Substitutions in a minibinder against response regulator rcp1

Target, response regulator rcp1 from Cytophagales: MPTKTIYLADDDPDDRFLIREAIKEVNPEIKIIETDNGLALLSLIREITEPESTLILLDMNMPKMNGLETITALRSDPTLPLIPAMMISTSYDHSLAEEAFRAGINGYMTKPVTYEGFIDMGHQLVARFLA

Starting minibinder: RERLRREGIRVRPLRATIDGRTVTFDVGVDEEGRIVEAHPDPSESRLSPEEIEAFFRKLEEEVEAERRR

Structure prediction before any mutation:
């Protein structure tokens, strides 16, 4: 069985901590690789060896390269593997969500406000993308 | 005062039809009626721009209909 891996790009260290802890509670064998911007994420994706068991979690607001710019780059470069990508944002914006889907995002969620909410998010992400 | 996502979030399928094809998204809504998640069925990960537009148009119609009851 290939190793299941989540690449998390989010510039908020508290959110990264909560997501990491939530995923570990859901399945401690999932490897989590963190970055704080989209440009760093793109560099890591070019080196992936097991894309079929990988999920990208992408924050909308990041320095250097925001979430929308990042998904656009991921999908416009044919040399990059097609890895499912979930956009996670602080609030729902109808036109921004539509733009993200046009750019090739595979799903959209708002960030939870409680630790229990992060656990639920972790269960949903694993079940939908890494089952 | 915080609510558990599982307890306060309702997820239901929303279907839009274009050119005889049906596109389905799972849409999650909180207790205030705000959209908190949207993701296509995994088998539909390669949606066309037209399918995306049809879905978001349908979603807007559903939100408007919900306001009217």

All structures here are model-generated, and the binding effects are predicted from them rather than measured.

1. Q: Is A38I a gain-of-affinity substitution for the binder?
A: Yes, predicted affinity improves greatly, and this variant becomes the incumbent. Position 38, in binder strand 3, keeps its backbone hydrogen bond with target Y108, while isoleucine adds packing against target Y92 and F101. Covering these aromatic rings probably outweighs the loss of binder H39's hydrogen bond and P42's contact with target R128. Binder H39 also gains contact with target M109.

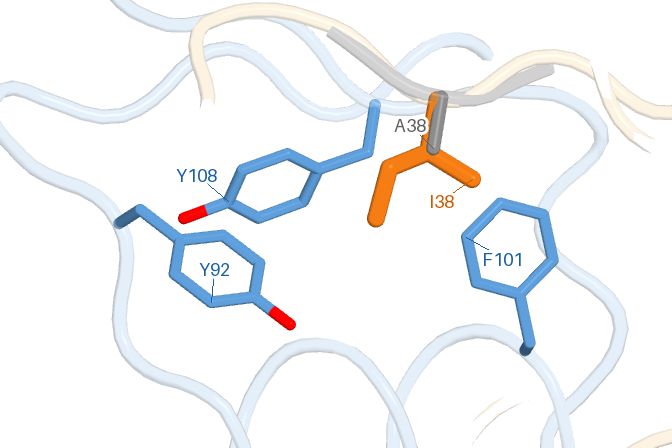
A38I, with the old side chain in gray, the new one in orange, and target Y92, F101 and Y108 in blue. Only one of the repeated predictions is pictured each time, with dashes for its possible hydrogen bonds; a bond that most other predictions lack is treated as absent in the text.

2. Q: Do R5Y, I52L and E60N together leave binding intact?
A: No, they severely impair predicted binding. Binder loop residue R5 forms a salt bridge with target D120 and rests against Q124, whereas tyrosine only grazes D120. In binder helix 1, L52 keeps target F101 but loses R102, and N60 touches target H94 without the former hydrogen bond. Any of these losses could contribute.

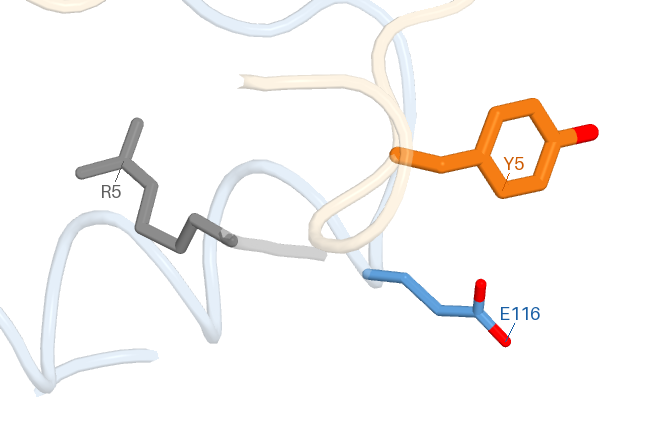
R5Y near target E116, with the old binder laid onto the new pose.

3. Q: Is the combination of F25K, V36L and E37L favourable or unfavourable for binding?
A: Strongly unfavourable, by prediction. In the incumbent, F25 in strand 2 meets target F101, while V36 and E37 in strand 3 respectively pair with the backbone of target T110 and lie against M109. The variant cannot be placed reliably. A charge beside the target's aromatic ring is a plausible cause, but F25K is not tested alone.

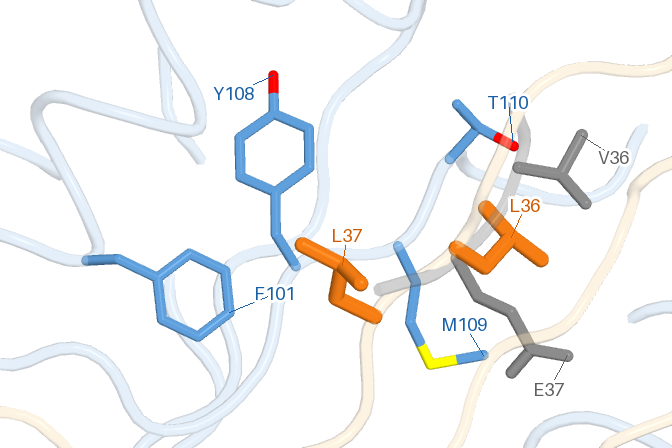
E37L and V36L with target F101, Y108, M109 and T110.

4. Q: Does the E60W variant bind the target more tightly than the incumbent?
A: No, predicted binding is essentially unchanged, and E60 stays. Tryptophan at this helix 1 position still leans on target H94 but gives up glutamate's hydrogen bond to it. Either that bond is worth little or the larger ring compensates.

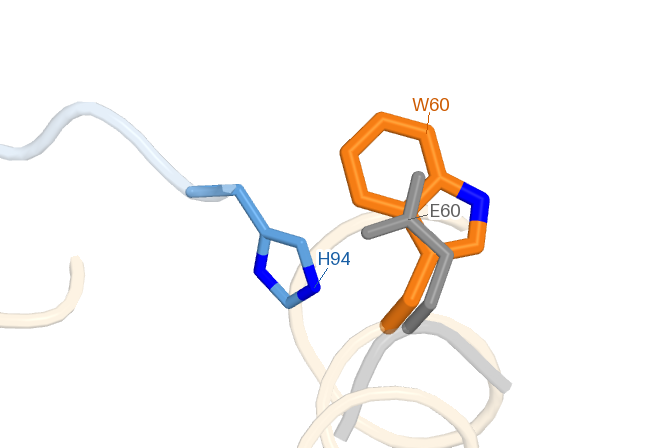
E60W beside target H94.

5. Q: Were the binder to carry I35H, how would it fare relative to the incumbent?
A: It is predicted to fare far worse. Binder I35, in the loop just before strand 3, sits against target Y92. With histidine, no dependable binding arrangement emerges, suggesting that a polar ring is a poor replacement for this aliphatic contact.

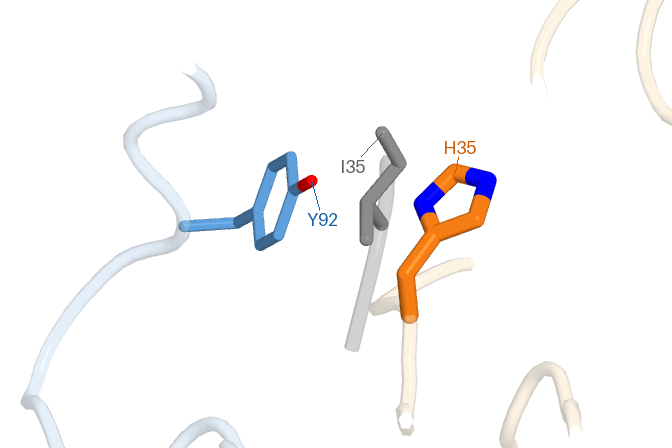
I35H beside target Y92.

6. Q: Does F56V reduce how well the binder holds onto the target?
A: Yes, the modelled hold is much reduced. From helix 1, binder F56 lies across target H94, A97, E98 and F101, whereas valine reaches only E98 and R102. The binder shifts, bringing its F55 onto target F101 and its E60 near the like-charged target E98, while its R5 leaves target D120 and Q124. Valine seems too small to fill the ring's place.

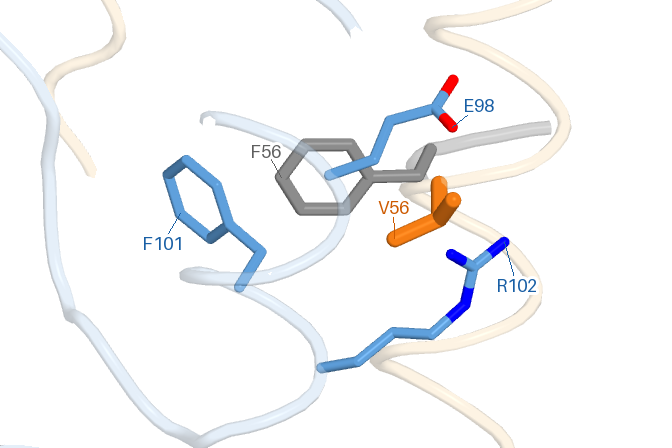
F56V with target E98, F101 and R102, the old binder laid onto the new pose.

7. Q: Do R3A, I38A and S45P together give a gain in affinity?
A: No, predicted affinity falls sharply. R3A removes a binder loop charge near the similarly positive target R128, and loop position 45 has no stable target contact either way. Back at alanine, binder position 38 touches target F101 but loses Y92. Given the first variant, that reversal is the likeliest cause, although binder R5's salt bridge also disappears.

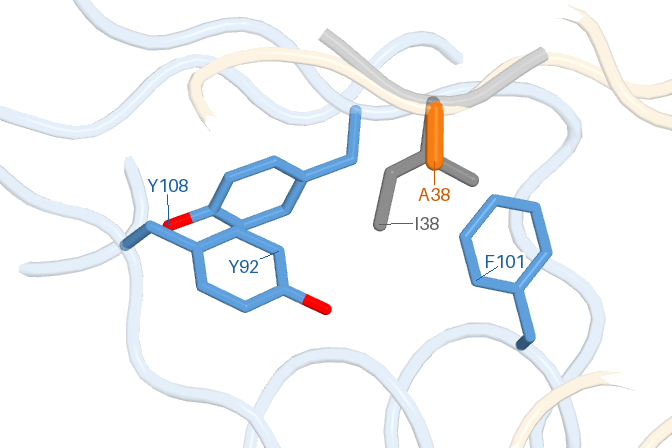
I38A with target Y92, F101 and Y108.

8. Q: Does combining E7R, F25W and E37M leave binding intact?
A: No, predicted binding is badly impaired. Binder loop residues R7 and R3 both form salt bridges with target D120, while binder R5 loses its own, along with its contact to target Q124. On the binder's strands, W25 and M37 still meet target F101 and M109, respectively. The contacts do not explain so large a drop, but they show that new salt bridges need not improve a design.

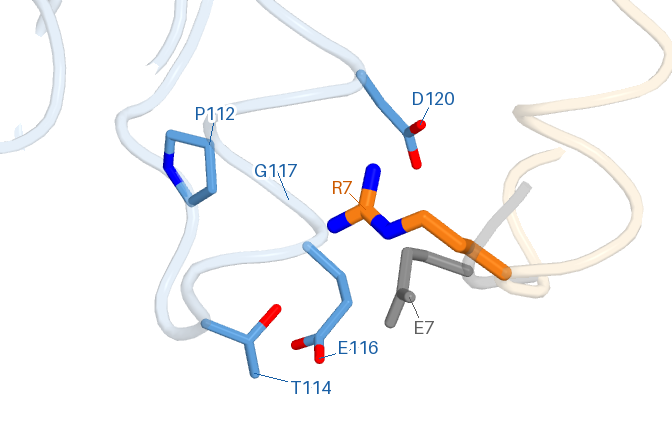
E7R with target T114, E116, G117 and D120.

9. Q: Is F56R favourable or unfavourable for binding?
A: It is predicted to be very unfavourable, and the variant's placement is uncertain. Arginine could in principle pair with target E98, but it probably cannot replace the broad nonpolar face that binder F56 presents to target A97 and F101.

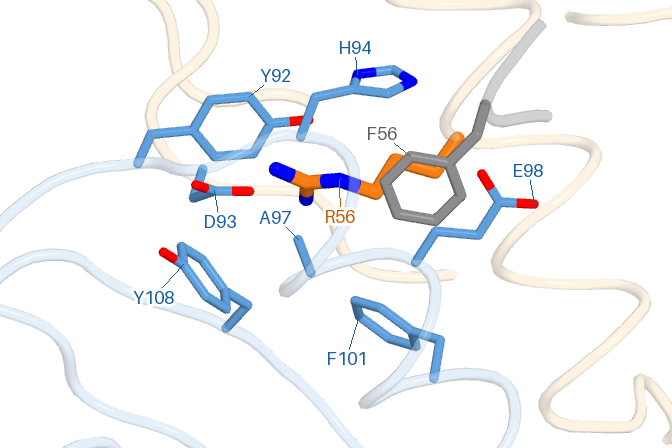
F56R laid onto the earlier design's pose, with target H94, A97, E98 and F101.

10. Q: Does the I52S variant bind more tightly than the incumbent?
A: No, computed binding is far weaker. Binder I52, one helical turn from F56, nestles against target F101 and R102. The serine variant has no trustworthy bound structure, and its short polar side chain presumably leaves that surface uncovered.

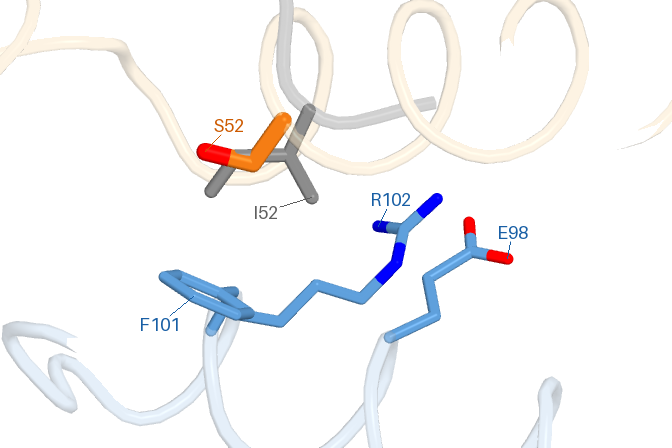
I52S laid onto the earlier design's pose, with target E98, F101 and R102.

11. Q: Were the binder to carry L59V, how would it compare with the incumbent?
A: Far worse, according to the prediction. L59 in binder helix 1 only brushes target Y92 and H94, and valine brushes Y92 alone. Elsewhere, binder V36 gains packing against target T110, and binder R5 loses target D120 and Q124. The local change hardly explains the result; leucine may help support the binder's own fold.

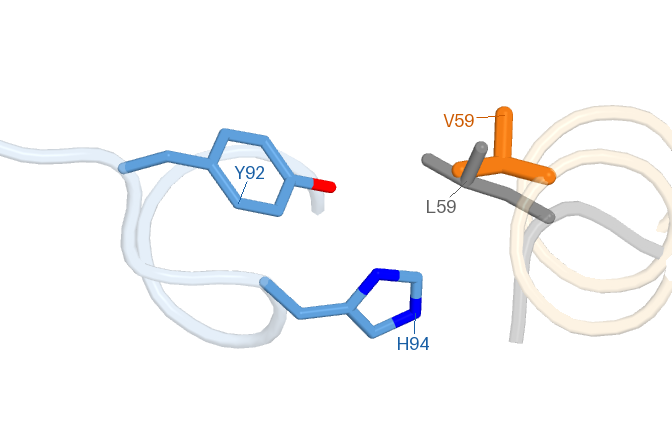
L59V with target Y92 and H94.

12. Q: Do R5A, E7D and F25W loosen the binder's hold on the target?
A: Yes, the predicted hold is reduced. Alanine at binder loop position 5 gives up the salt bridge to target D120 and the contact with Q124. Binder D7 skims target T114, G117 and D120, and binder W25 remains against target F101. A less positive loop may suit this acidic patch poorly, though the substitutions' effects cannot be separated.

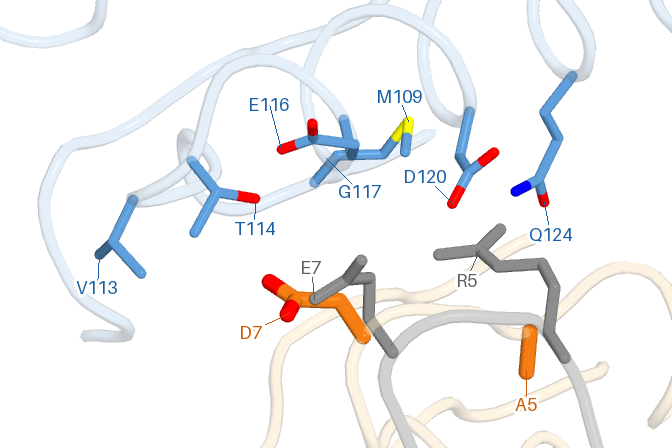
E7D and R5A with target T114, E116, G117, D120 and Q124.

13. Q: Is V36L with I38F and P42W a gain-of-affinity combination?
A: No, it greatly reduces predicted affinity. In the incumbent, V36 and I38 pair with the backbones of target T110 and Y108, and loop residue P42 lightly touches target R128. All three side chains grow, and no convincing complex results. Extra bulk may obstruct the strand pairing.

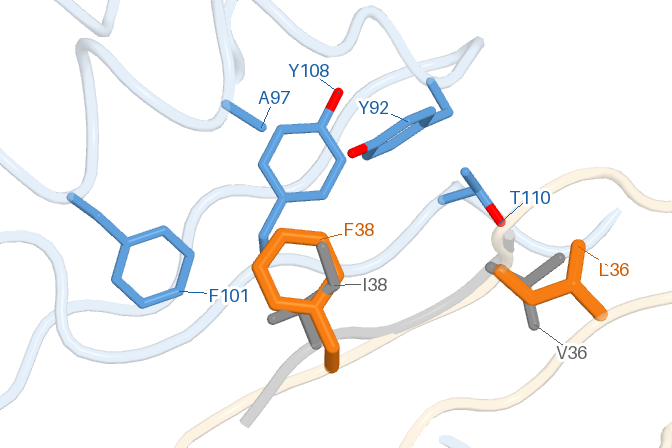
I38F and V36L with target Y92, F101, Y108 and T110.

14. Q: Does I35P leave binding intact?
A: No, it impairs predicted binding. Proline preserves the loop's contact with target Y92, and binder V36 gains packing against target T110, but binder R5 parts from target D120 and Q124. Keeping a nonpolar contact may explain why proline costs less than histidine, while its rigid backbone may alter how the binder sits.

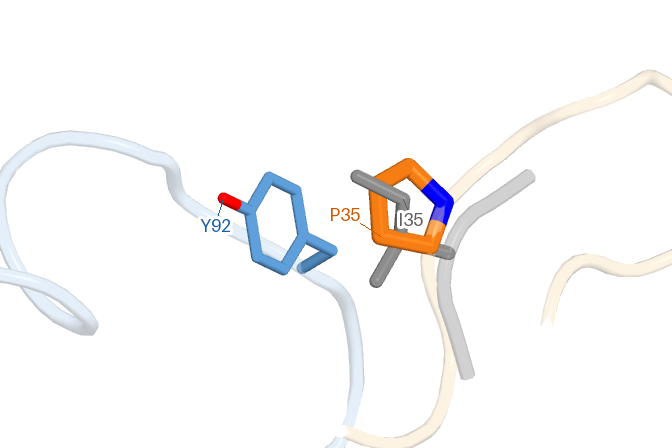
I35P beside target Y92.

15. Q: Is I35R favourable or unfavourable for binding?
A: Highly unfavourable in the prediction, which yields no reliable placement for the binder. A long, charged side chain in this loop probably cannot reproduce isoleucine's compact hydrophobic fit against target Y92.

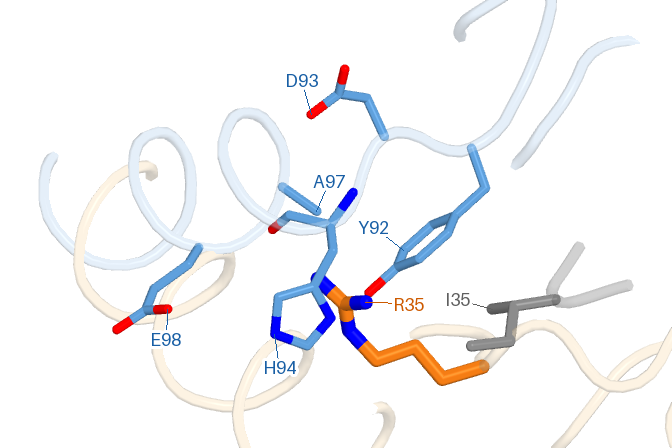
I35R laid onto the earlier design's pose, with target Y92, D93 and H94.

16. Q: Does the I35S variant bind the target more tightly than the incumbent?
A: No, modelled binding is much weaker. Serine loses target Y92 and only just reaches T110. Binder V36 takes up contact with target Y92 and binder I38 gains packing against target Y108, while binder R5 loses target D120 and Q124. The new packing apparently cannot make up for what is lost.

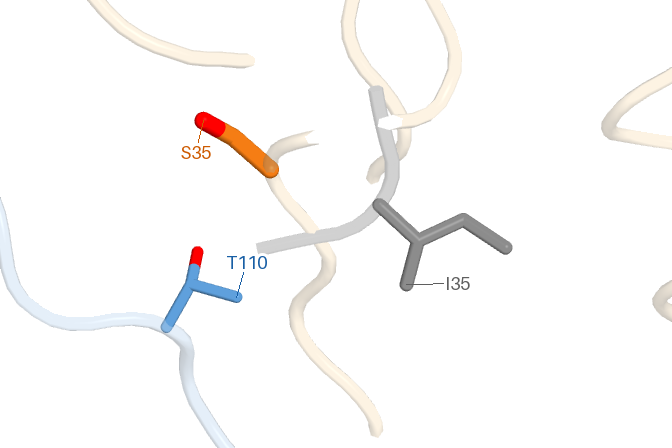
I35S near target T110, with the old binder laid onto the new pose.

17. Q: Were the binder to carry R5Y, R6N and I38W, how would it fare?
A: It is expected to fare far worse than the incumbent, and its position on the target is unresolved. Both loop arginines touch target D120 in the incumbent, and binder R6 also hydrogen-bonds to the backbone of target E116. Losing their charges, crowding target Y92 and F101 with tryptophan, or both could be responsible.

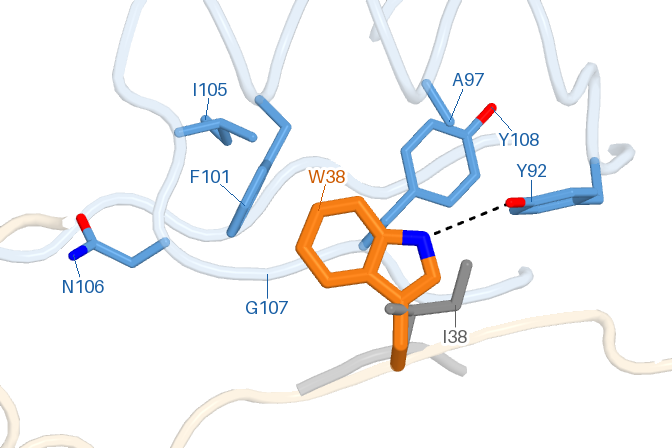
I38W with target Y92, A97, F101 and Y108.

18. Q: Does F56E weaken the binder's hold on the target?
A: Yes, the predicted hold is far weaker, with no clear binding mode. Glutamate removes the ring from binder helix 1 and would put a negative charge near target E98. Since valine and arginine also do badly here, loss of the large nonpolar ring is the likely common cause.

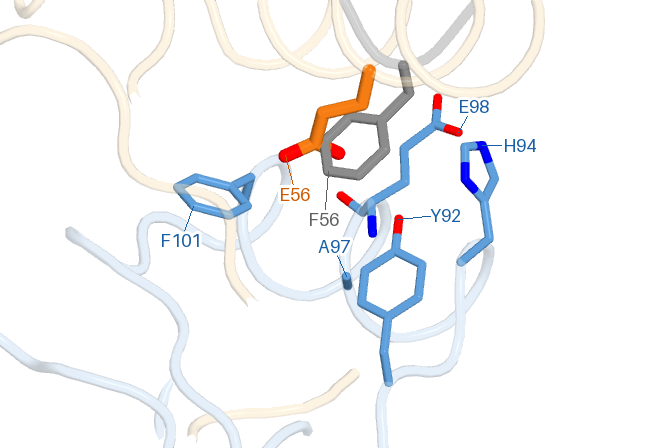
F56E laid onto the earlier design's pose, with target H94, A97, E98 and F101.

19. Q: Do H39F, P49D and E60R together bring a gain in affinity?
A: Yes, predicted affinity improves, and all three enter the incumbent. In binder strand 3, F39 keeps histidine's contacts with target M86, M109 and R128 and adds G107 and F129. In helix 1, D49 grazes target R102 as proline does, and R60 touches target H94 without glutamate's hydrogen bond. Binder R6 gains a salt bridge with target D120. Phenylalanine plausibly suits its largely hydrophobic surroundings, but no variant isolates its contribution.

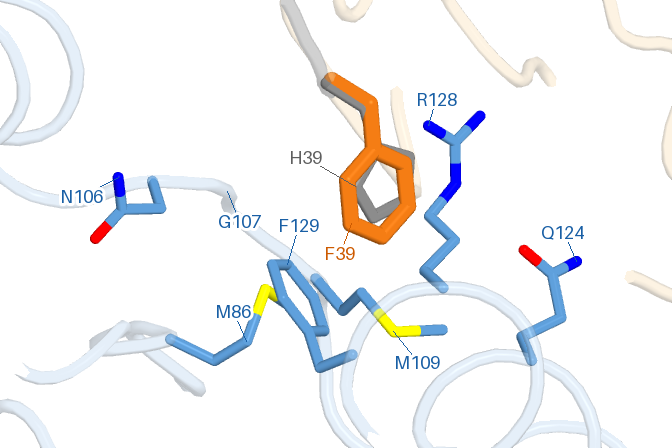
H39F with target M86, G107, M109, R128 and F129.

The best design overall carries A38I, H39F, P49D and E60R. Its interface is modelled with confidence, and it is predicted to bind far better than the starting minibinder.

Final sequence: RERLRREGIRVRPLRATIDGRTVTFDVGVDEEGRIVEIFPDPSESRLSDEEIEAFFRKLREEVEAERRR

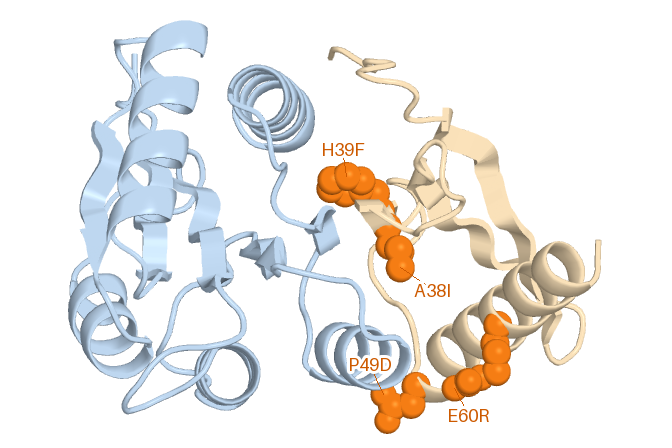
The final complex, with the target in pale blue, the binder in pale orange and the side chains that differ from the start as orange spheres.

The predictions favour a binder that pairs a strand with the target's and surrounds that pairing with fitted hydrophobic side chains. Binder V36 and I38 supply the backbone hydrogen bonds to target T110 and Y108. Isoleucine is preferred at 38, where it reaches both target Y92 and F101. Alanine does much worse, as do phenylalanine and tryptophan, though those two appear only alongside other substitutions.

The target's aromatic surface also calls for a branched aliphatic residue at binder positions 35 and 52 and a large nonpolar ring at 56. Leucine is preferred to valine at binder 59, and F25 adds further cover for target F101. With less certainty, the predictions favour phenylalanine at binder 39, facing target M86, M109 and F129, and a loop arginine near target D120. Binder position 60 appears tolerant.

The changes to avoid are polar or charged residues at binder 35, 52 and 56, proline at 35, and smaller side chains at 38, 56 and 59. In these models, new contacts elsewhere do not make up for disturbing those positions.